# Fitting a helical minibinder to a bZIP transcription factor

A methionine stands out on the target's helical surface, its flexible side chain lying in a nonpolar stripe bordered by charged and polar residues. The target is a bZIP transcription factor from Cyanophyceae, possibly just one domain of it, and the binder is a 72-residue minibinder that meets it with two helices.

Target sequence: MTNEELQQLVESNARTAQAMLDAMTEARFERQELRSGMVQLQSAVERLANIQEGVTNLLVSLDNHRPTILRKLNTIENKLDRLLEQEQE

Starting binder: PSNKEARKALKDLYEELTALVKANLALFKYVRKKVENGDKKDPDLMKATRADLVEKNKKLKKKVKKVIEELS

The two are predicted to dock like this:
């Protein structure tokens, strides 16, 4: 093997090693972009969980309206009773 | 996971989230219509549907977290 042949072999291996490092760098950037997309997805899932909690609170509020209605009916009945008392007097 | 596997997981999980958002919007519209109309019928079906959607979202959160950890 001549010195020129050895130098060409070393330069070829260096070019190959650099191409492999460049490809690994590009794969790392793609993986970082995919991870960022997943983090954004995680944030969207957490926002959906907050919205679902709002639905839960609304459904509880619907169930709690019954006591308010009963209080209003009692108020109306009391007013009628007072009117009846005034007419008897 | 490979970058190819991660791209497929991201796509599949976004599609799953989209389906859940659409289902929650449908439930919201149904509940709002009941409130606007003063309909106070027993909401057992609404509670069961909500519980199912909440559980699916919890499972989706776990899947997303796992993929993020695998991409670390």
């Amino acid at each position: 093997m001549t010195n020129e042949e050895l130098q060409q072999l070393v330069e070829s291996n260096a070019r190959t090693a650099q191409a492999m490092l460049d490809a690994m760098t590009e794969a790392r950037f793609e993986r970082q972009e995919l991870r960022s997309g997943m983090v954004q997805l995680q944030s969207a899932v957490e926002r959906l969980a907050n919205i679902q909690e709002g639905v839960t609170n609304l459904l509880v509020s619907l169930d709690n309206h019954r006591p308010t209605i009963l209080r209003k009916l009692n108020t109306i009945e009391n007013k009628l009773d007072r009117l009846l008392e005034q007419e008897q007097e | 996971p490979s970058n190819k596997e991660a791209r497929k997981a991201l796509k599949d999980l976004y599609e799953e989230l989209t389906a859940l958002v659409k289902a929650n919007l449908a439930l919201f519209k149904y509940v709002r219509k009941k409130v606007e109309n003063g309909d106070k019928k027993d909401p057992d079906l609404m509670k069961a549907t909500r519980a199912d959607l909440v559980e699916k979202n919890k499972k989706l959160k776990k899947k997303v977290k796992k993929v993020i950890e695998e991409l670390s």

Every structure and change in binding described here is a computed prediction, and none is measured. Each design modifies the running best, initially the starting binder, and its replacements carry forward only if it ranks higher. Target residues are marked as such; all others belong to the binder.

## Design 1: R50N

Problem: Estimate whether R50N improves, impairs or maintains binding.

Solution: It is predicted to improve binding greatly and becomes the running best. On helix 2, arginine hydrogen-bonds to target T56 and lies against target T56 and L59. Asparagine keeps the hydrogen bond and the leucine contact. Elsewhere, L17, R32 and K47 gain contacts with target A44, L73 and L59 respectively, though N57 loses its hydrogen bond to target Q52. A smaller, neutral side chain may let the helices settle together better.

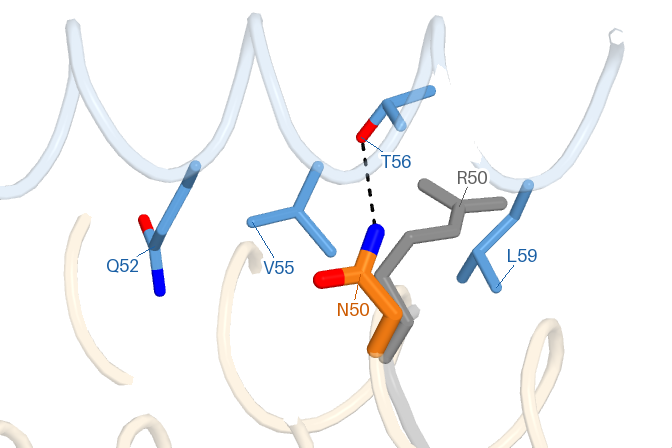
R50N near target Q52, V55, T56 and L59, with the old binder laid onto the new pose, the old side chain gray, the new one orange and target residues blue. Dashes in these pictures mark polar contacts in a single prediction; the text counts only contacts that most of the models share.

## Design 2: E70S

Problem: Imagine the running best with only E70S changed. How would its affinity compare?

Solution: Predicted affinity is comparable. This helix 2 position hydrogen-bonds to target R31 through its backbone, which serine supplies just as glutamate does.

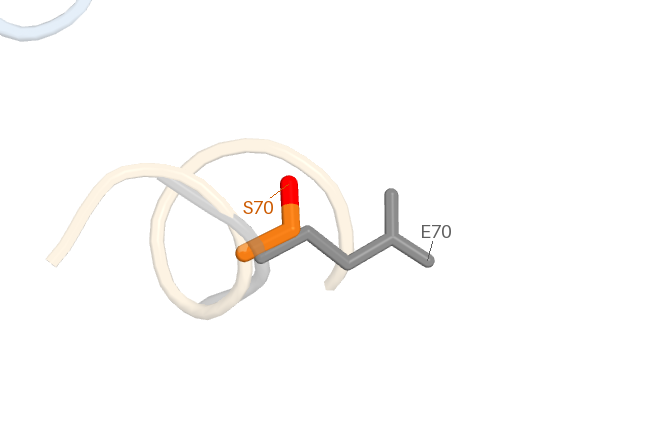
E70S, with no target residue near enough to draw.

## Design 3: Y14D

Problem: Is binding preserved in the Y14D variant?

Solution: Yes, predicted binding is essentially preserved. On helix 1, tyrosine rests against target E87 and hydrogen-bonds to the backbone of target Q86 and E87. Aspartate gives up these contacts and puts a negative charge near that glutamate, so the tyrosine's interactions seem to contribute little.

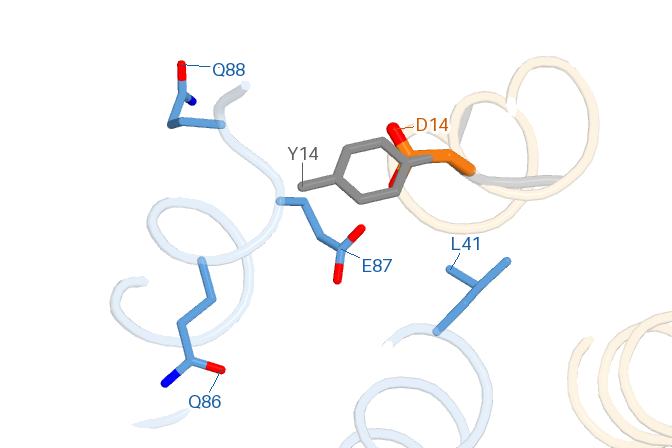
Y14D with target L41, Q86, E87 and Q88.

## Design 4: N37D

Problem: Does N37D weaken or strengthen the association?

Solution: It is expected to do neither. N37 on helix 1 only grazes target R66, and aspartate forms no lasting contact despite its complementary charge. R32 loses its contact with target L73 at no evident cost.

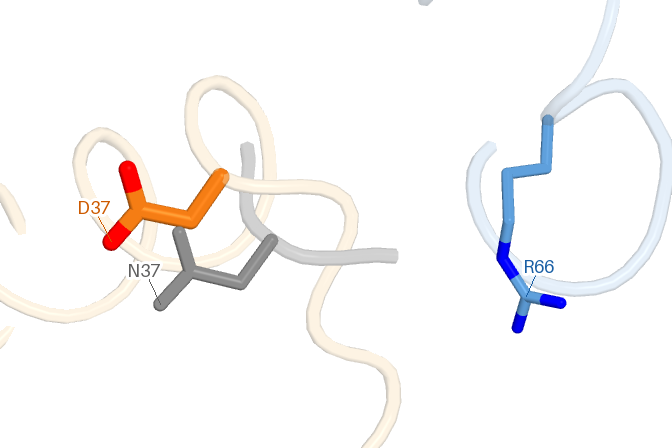
N37D with target R66.

## Design 5: L10F/L53I

Problem: Is L10F/L53I likely to improve, impair or maintain binding?

Solution: The pair impairs predicted binding. On helix 1, phenylalanine keeps leucine's contacts with target G37 and M38 and also reaches target L41. On helix 2, position 53 loses its backbone hydrogen bond to target Q52, while elsewhere L17 leaves target A44. Either the larger ring or the isoleucine may disturb the fit.

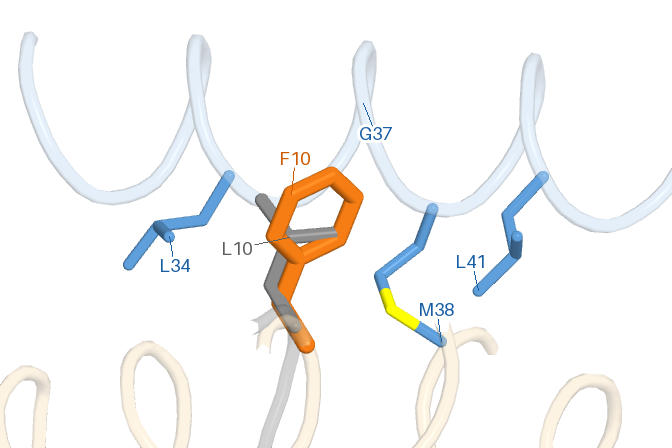
L10F with target L34, G37, M38 and L41.

## Design 6: P1W

Problem: Suppose only P1W separates a binder from the running best. How do their affinities compare?

Solution: The variant has lower predicted affinity. The terminal loop residue keeps its backbone hydrogen bond to target R31, but the indole adds no packing. N3 loses its hydrogen bond to that arginine and V64 leaves target M38, suggesting that the bulk unsettles this end of the interface.

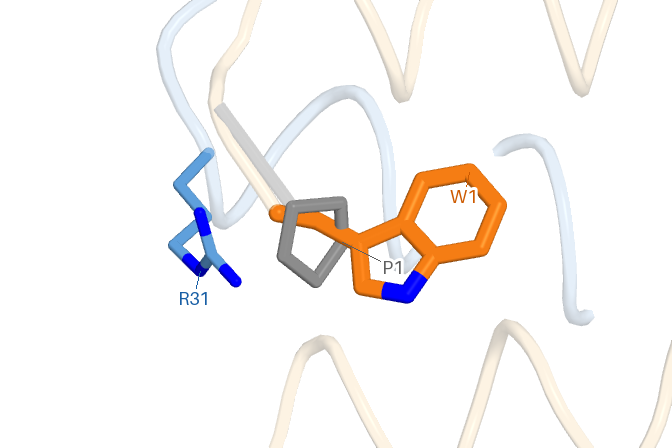
P1W with target R31, the old binder laid onto the new pose.

## Design 7: A6I/N24I

Problem: Does the A6I/N24I variant preserve binding?

Solution: No, modelled binding is sharply reduced. On helix 1, I6 rests against target L34, which alanine only brushes. I24 stays against target L48 but loses asparagine's contact with target L80 and cannot hydrogen-bond to target Q52. E70 and L71 also part from target R31. New leucine contacts elsewhere do not compensate. The missing amide is a plausible cause, though neither replacement is tested alone.

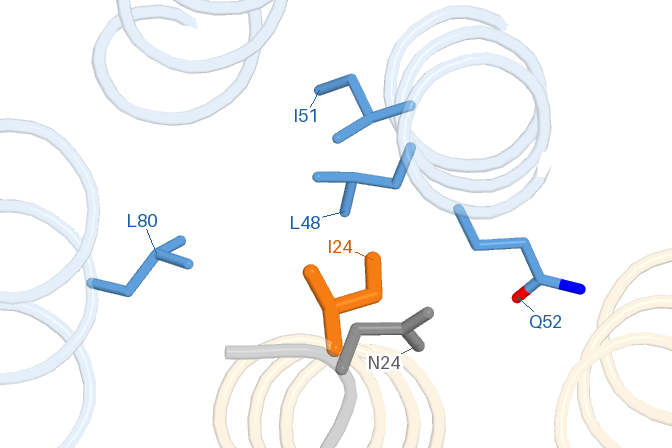
N24I with target L48, I51, Q52 and L80, the old binder laid onto the new pose.

## Design 8: V35I/K40S

Problem: Does V35I/K40S strengthen or weaken the association?

Solution: It weakens the predicted association greatly. V35 on helix 1 nestles among target I69, L70 and L73, its backbone hydrogen-bonded to target R66. Isoleucine contacts target L62 instead. In the loop, serine drops lysine's faint contact with target L62 and D63. The distant P1 and N3 lose hydrogen bonds too, suggesting a shift of the whole binder.

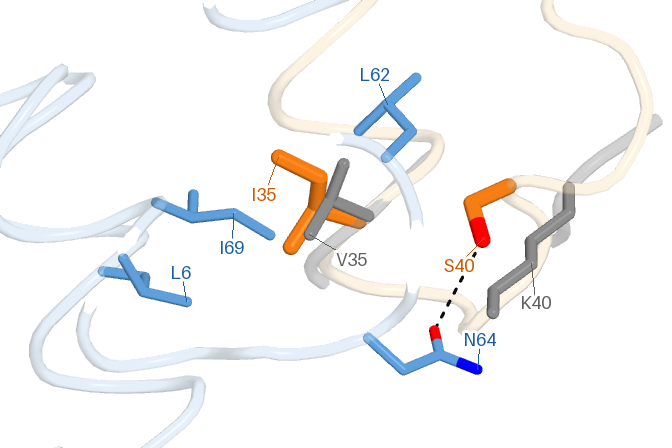
V35I/K40S with target L6, L62, N64 and I69, the old binder laid onto the new pose.

## Design 9: K29S/L60F

Problem: Estimate whether K29S/L60F improves, impairs or maintains binding.

Solution: It is predicted to impair binding severely. Beforehand, K29 on helix 1 skims target E77 and L60 on helix 2 sits against target V45. The variant cannot be placed reliably on the target, so crowding by phenylalanine is only a guess.

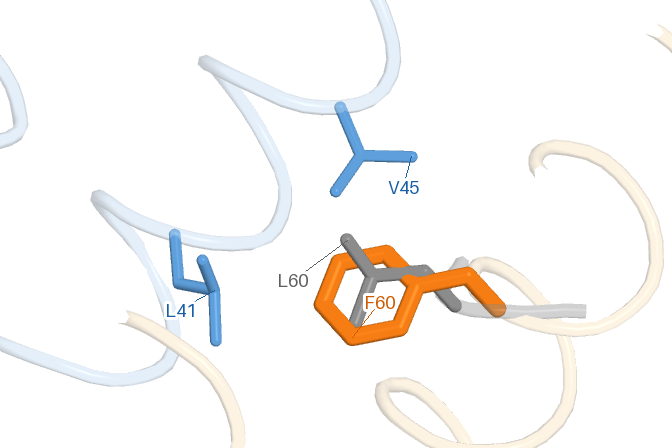
L60F with target L41 and V45.

## Design 10: I68M

Problem: Picture the running best carrying I68M. How would its affinity compare?

Solution: Computed affinity is roughly unchanged. Both side chains reach from helix 2 to target M38, V39 and Q42, a patch that appears to accept either nonpolar shape. A new contact between L13 and target L41 brings no clear benefit.

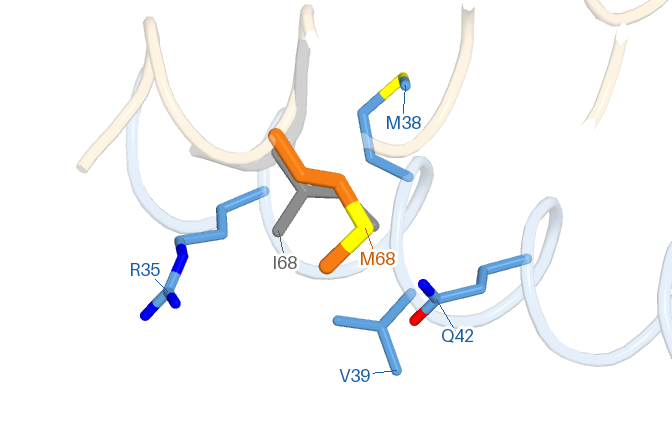
I68M with target R35, M38, V39 and Q42.

## Design 11: K29L/V67I

Problem: Is binding preserved with K29L/V67I?

Solution: Yes, it is expected to be essentially preserved. Leucine, like lysine, hardly reaches target E77, and isoleucine keeps valine's nonpolar contact from helix 2 to target M38. K22, N24 and R32 lose contacts with target L84, L80 and N74 respectively, apparently without harm.

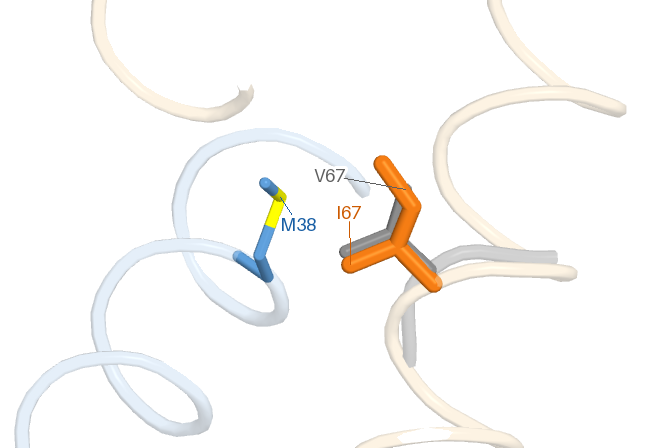
V67I with target M38.

## Design 12: R7H/L60M

Problem: Does R7H/L60M weaken or strengthen the association?

Solution: It weakens the modelled association. On helix 1, histidine keeps arginine's contact with target L34 but, being shorter and mostly neutral, loses the salt bridge to target E30. Methionine meets target V45 as leucine does. The salt bridge is the likelier explanation, though the pairing leaves this open.

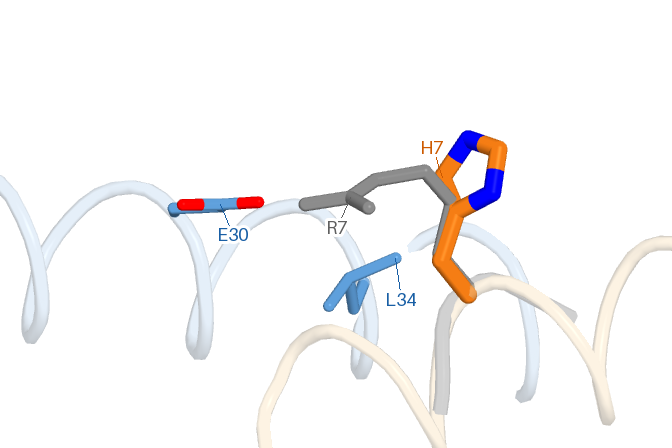
R7H with target E30 and L34.

## Design 13: P1D/L20W

Problem: Judge whether P1D/L20W improves, impairs or maintains binding.

Solution: Predicted binding is greatly impaired. In the running best, the P1 backbone hydrogen-bonds to target R31, and L20 on helix 1 lightly touches target L48. Tryptophan may be too large there, but the variant has no dependable bound arrangement, so contacts cannot explain the result.

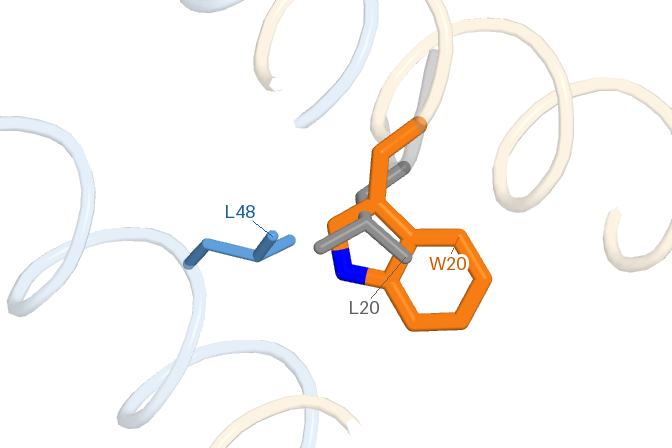
L20W with target L48, the variant laid onto the earlier design's pose.

## Design 14: Y14G/F28V

Problem: Imagine a binder differing from the running best only by Y14G/F28V. How would its affinity compare?

Solution: Its predicted affinity is higher, and it becomes the running best. Glycine gives up tyrosine's hydrogen bonds and scarcely meets target L41 and E87. Further along helix 1, phenylalanine contacts target I51, V55, I76 and L80, whereas valine contacts target I76, E77 and L80. L17 gains target L48, and K29 settles against target E77. Smaller side chains may let helix 1 sit more snugly, but neither replacement can take sole credit.

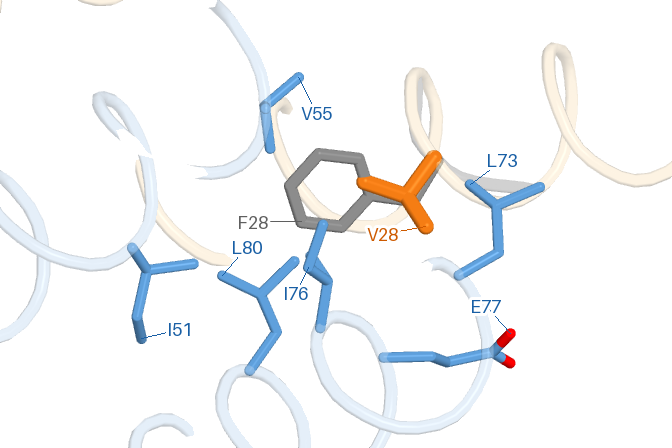
F28V with target I51, V55, I76, E77 and L80.

## Design 15: K41E

Problem: Is binding preserved in the K41E variant?

Solution: No, predicted binding is reduced. Neither side chain at this loop position holds a target contact, although N50 loses touch with target V55. The charge reversal may act indirectly; the contacts offer no clear explanation.

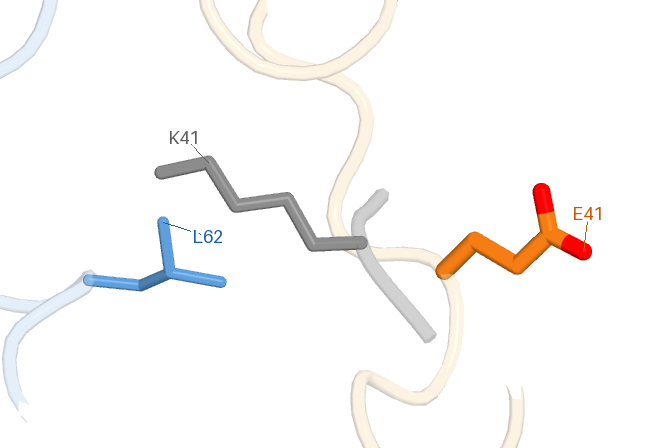
K41E with target L62.

## Design 16: N50Q

Problem: Does N50Q strengthen or weaken the association?

Solution: It is predicted to do neither. The longer amide stays against target V55 and L59 and trades the hydrogen bond with target T56 for packing. That bond therefore seems dispensable, and since arginine also makes it, size or charge may matter more here.

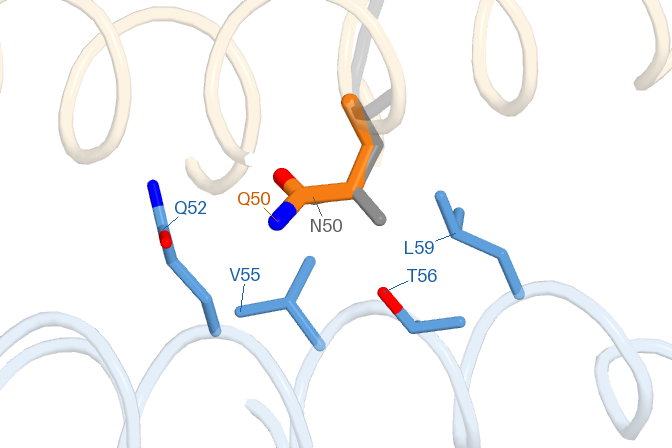
N50Q with target Q52, V55, T56 and L59.

## Design 17: N3D/V35I

Problem: Estimate whether N3D/V35I improves, impairs or maintains binding.

Solution: It is expected to impair binding. N3 on helix 1 hydrogen-bonds to target E30, R31 and the backbone of target A27. Aspartate loses these bonds and brings a negative charge close to target E30. Isoleucine this time retains valine's contacts with target R66, I69 and L70. Repulsion is a plausible cause, but V35I also appears in design 8 and may contribute.

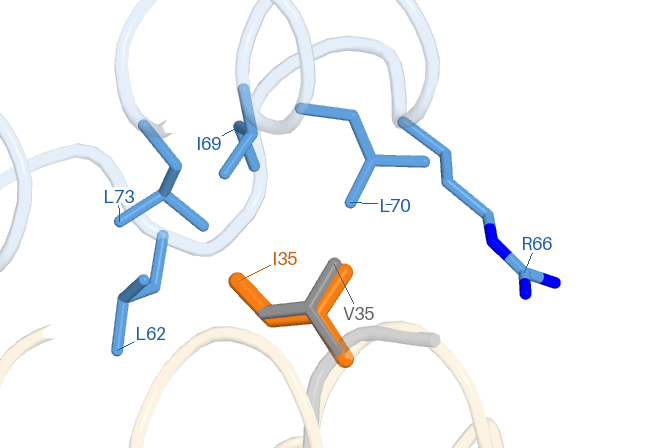
V35I with target L62, R66, I69, L70 and L73.

## Design 18: L71V

Problem: Suppose L71V is the only change to the running best. How would affinity compare?

Solution: Modelled affinity is comparable. Near the end of helix 2, leucine lies against target R31, L34 and R35, while the shorter valine meets target R31 and M38. This repacking may offset the hydrogen bonds lost from N3 to target E30 and from E70 to target R31.

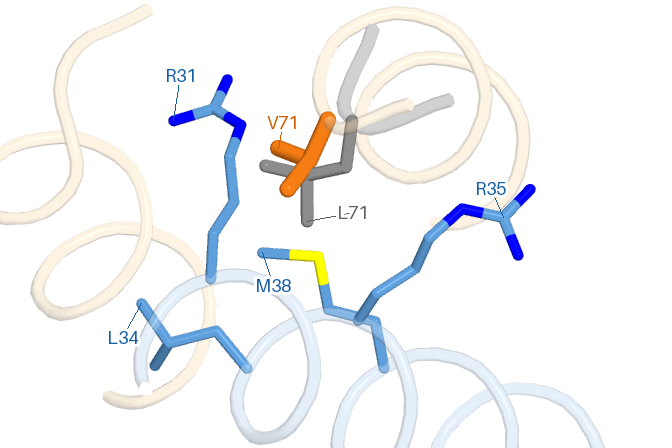
L71V with target R31, L34, R35 and M38.

## Design 19: L25K/K63G

Problem: Does the L25K/K63G variant preserve binding?

Solution: Yes, predicted binding is essentially preserved. L25 on helix 1 touches target E77 and L80. Lysine keeps the latter contact and forms a salt bridge with target D81, perhaps balancing packing lost by V21 and K29. Position 63 on helix 2 has no lasting target contact either way.

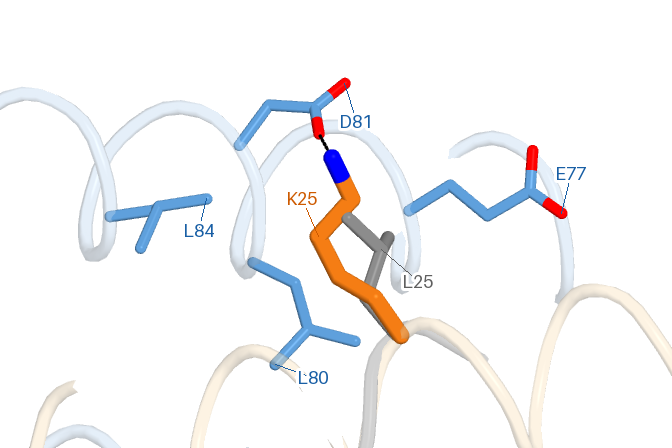
L25K with target E77, L80, D81 and L84.

## The overall best: Y14G/F28V/R50N

Design 14 is the overall best, with a confidently modelled interface and far better predicted binding than the start.

Final binder: PSNKEARKALKDLGEELTALVKANLALVKYVRKKVENGDKKDPDLMKATNADLVEKNKKLKKKVKKVIEELS

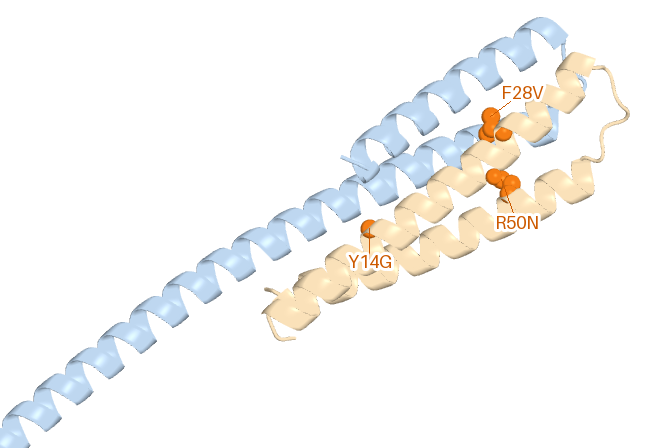
The final complex, with the target pale blue, the binder pale orange and Y14G/F28V/R50N as orange spheres.

## What this target wants from a binder

The predictions favor a long aliphatic face. L10, L17, L60, V64, V67 and I68 cover the stripe through target M38, L41 and V45, while V21, V28 and V35 meet the nonpolar residues between target I69 and L84. Modest nonpolar replacements are tolerated at 67, 68 and 71.

They also favor well-placed polar groups: a neutral amide at 50 beside target T56 and, on evidence from paired replacements, asparagine at 3 and arginine at 7 beside target E30, and asparagine at 24 facing target Q52. Small residues at 14 and 28 are favored together.

The predictions argue against tryptophan at 1, glutamate at 41 and arginine at 50. Larger side chains at 10, 20, 35 and 60 also look best avoided, though each is tested only alongside another replacement.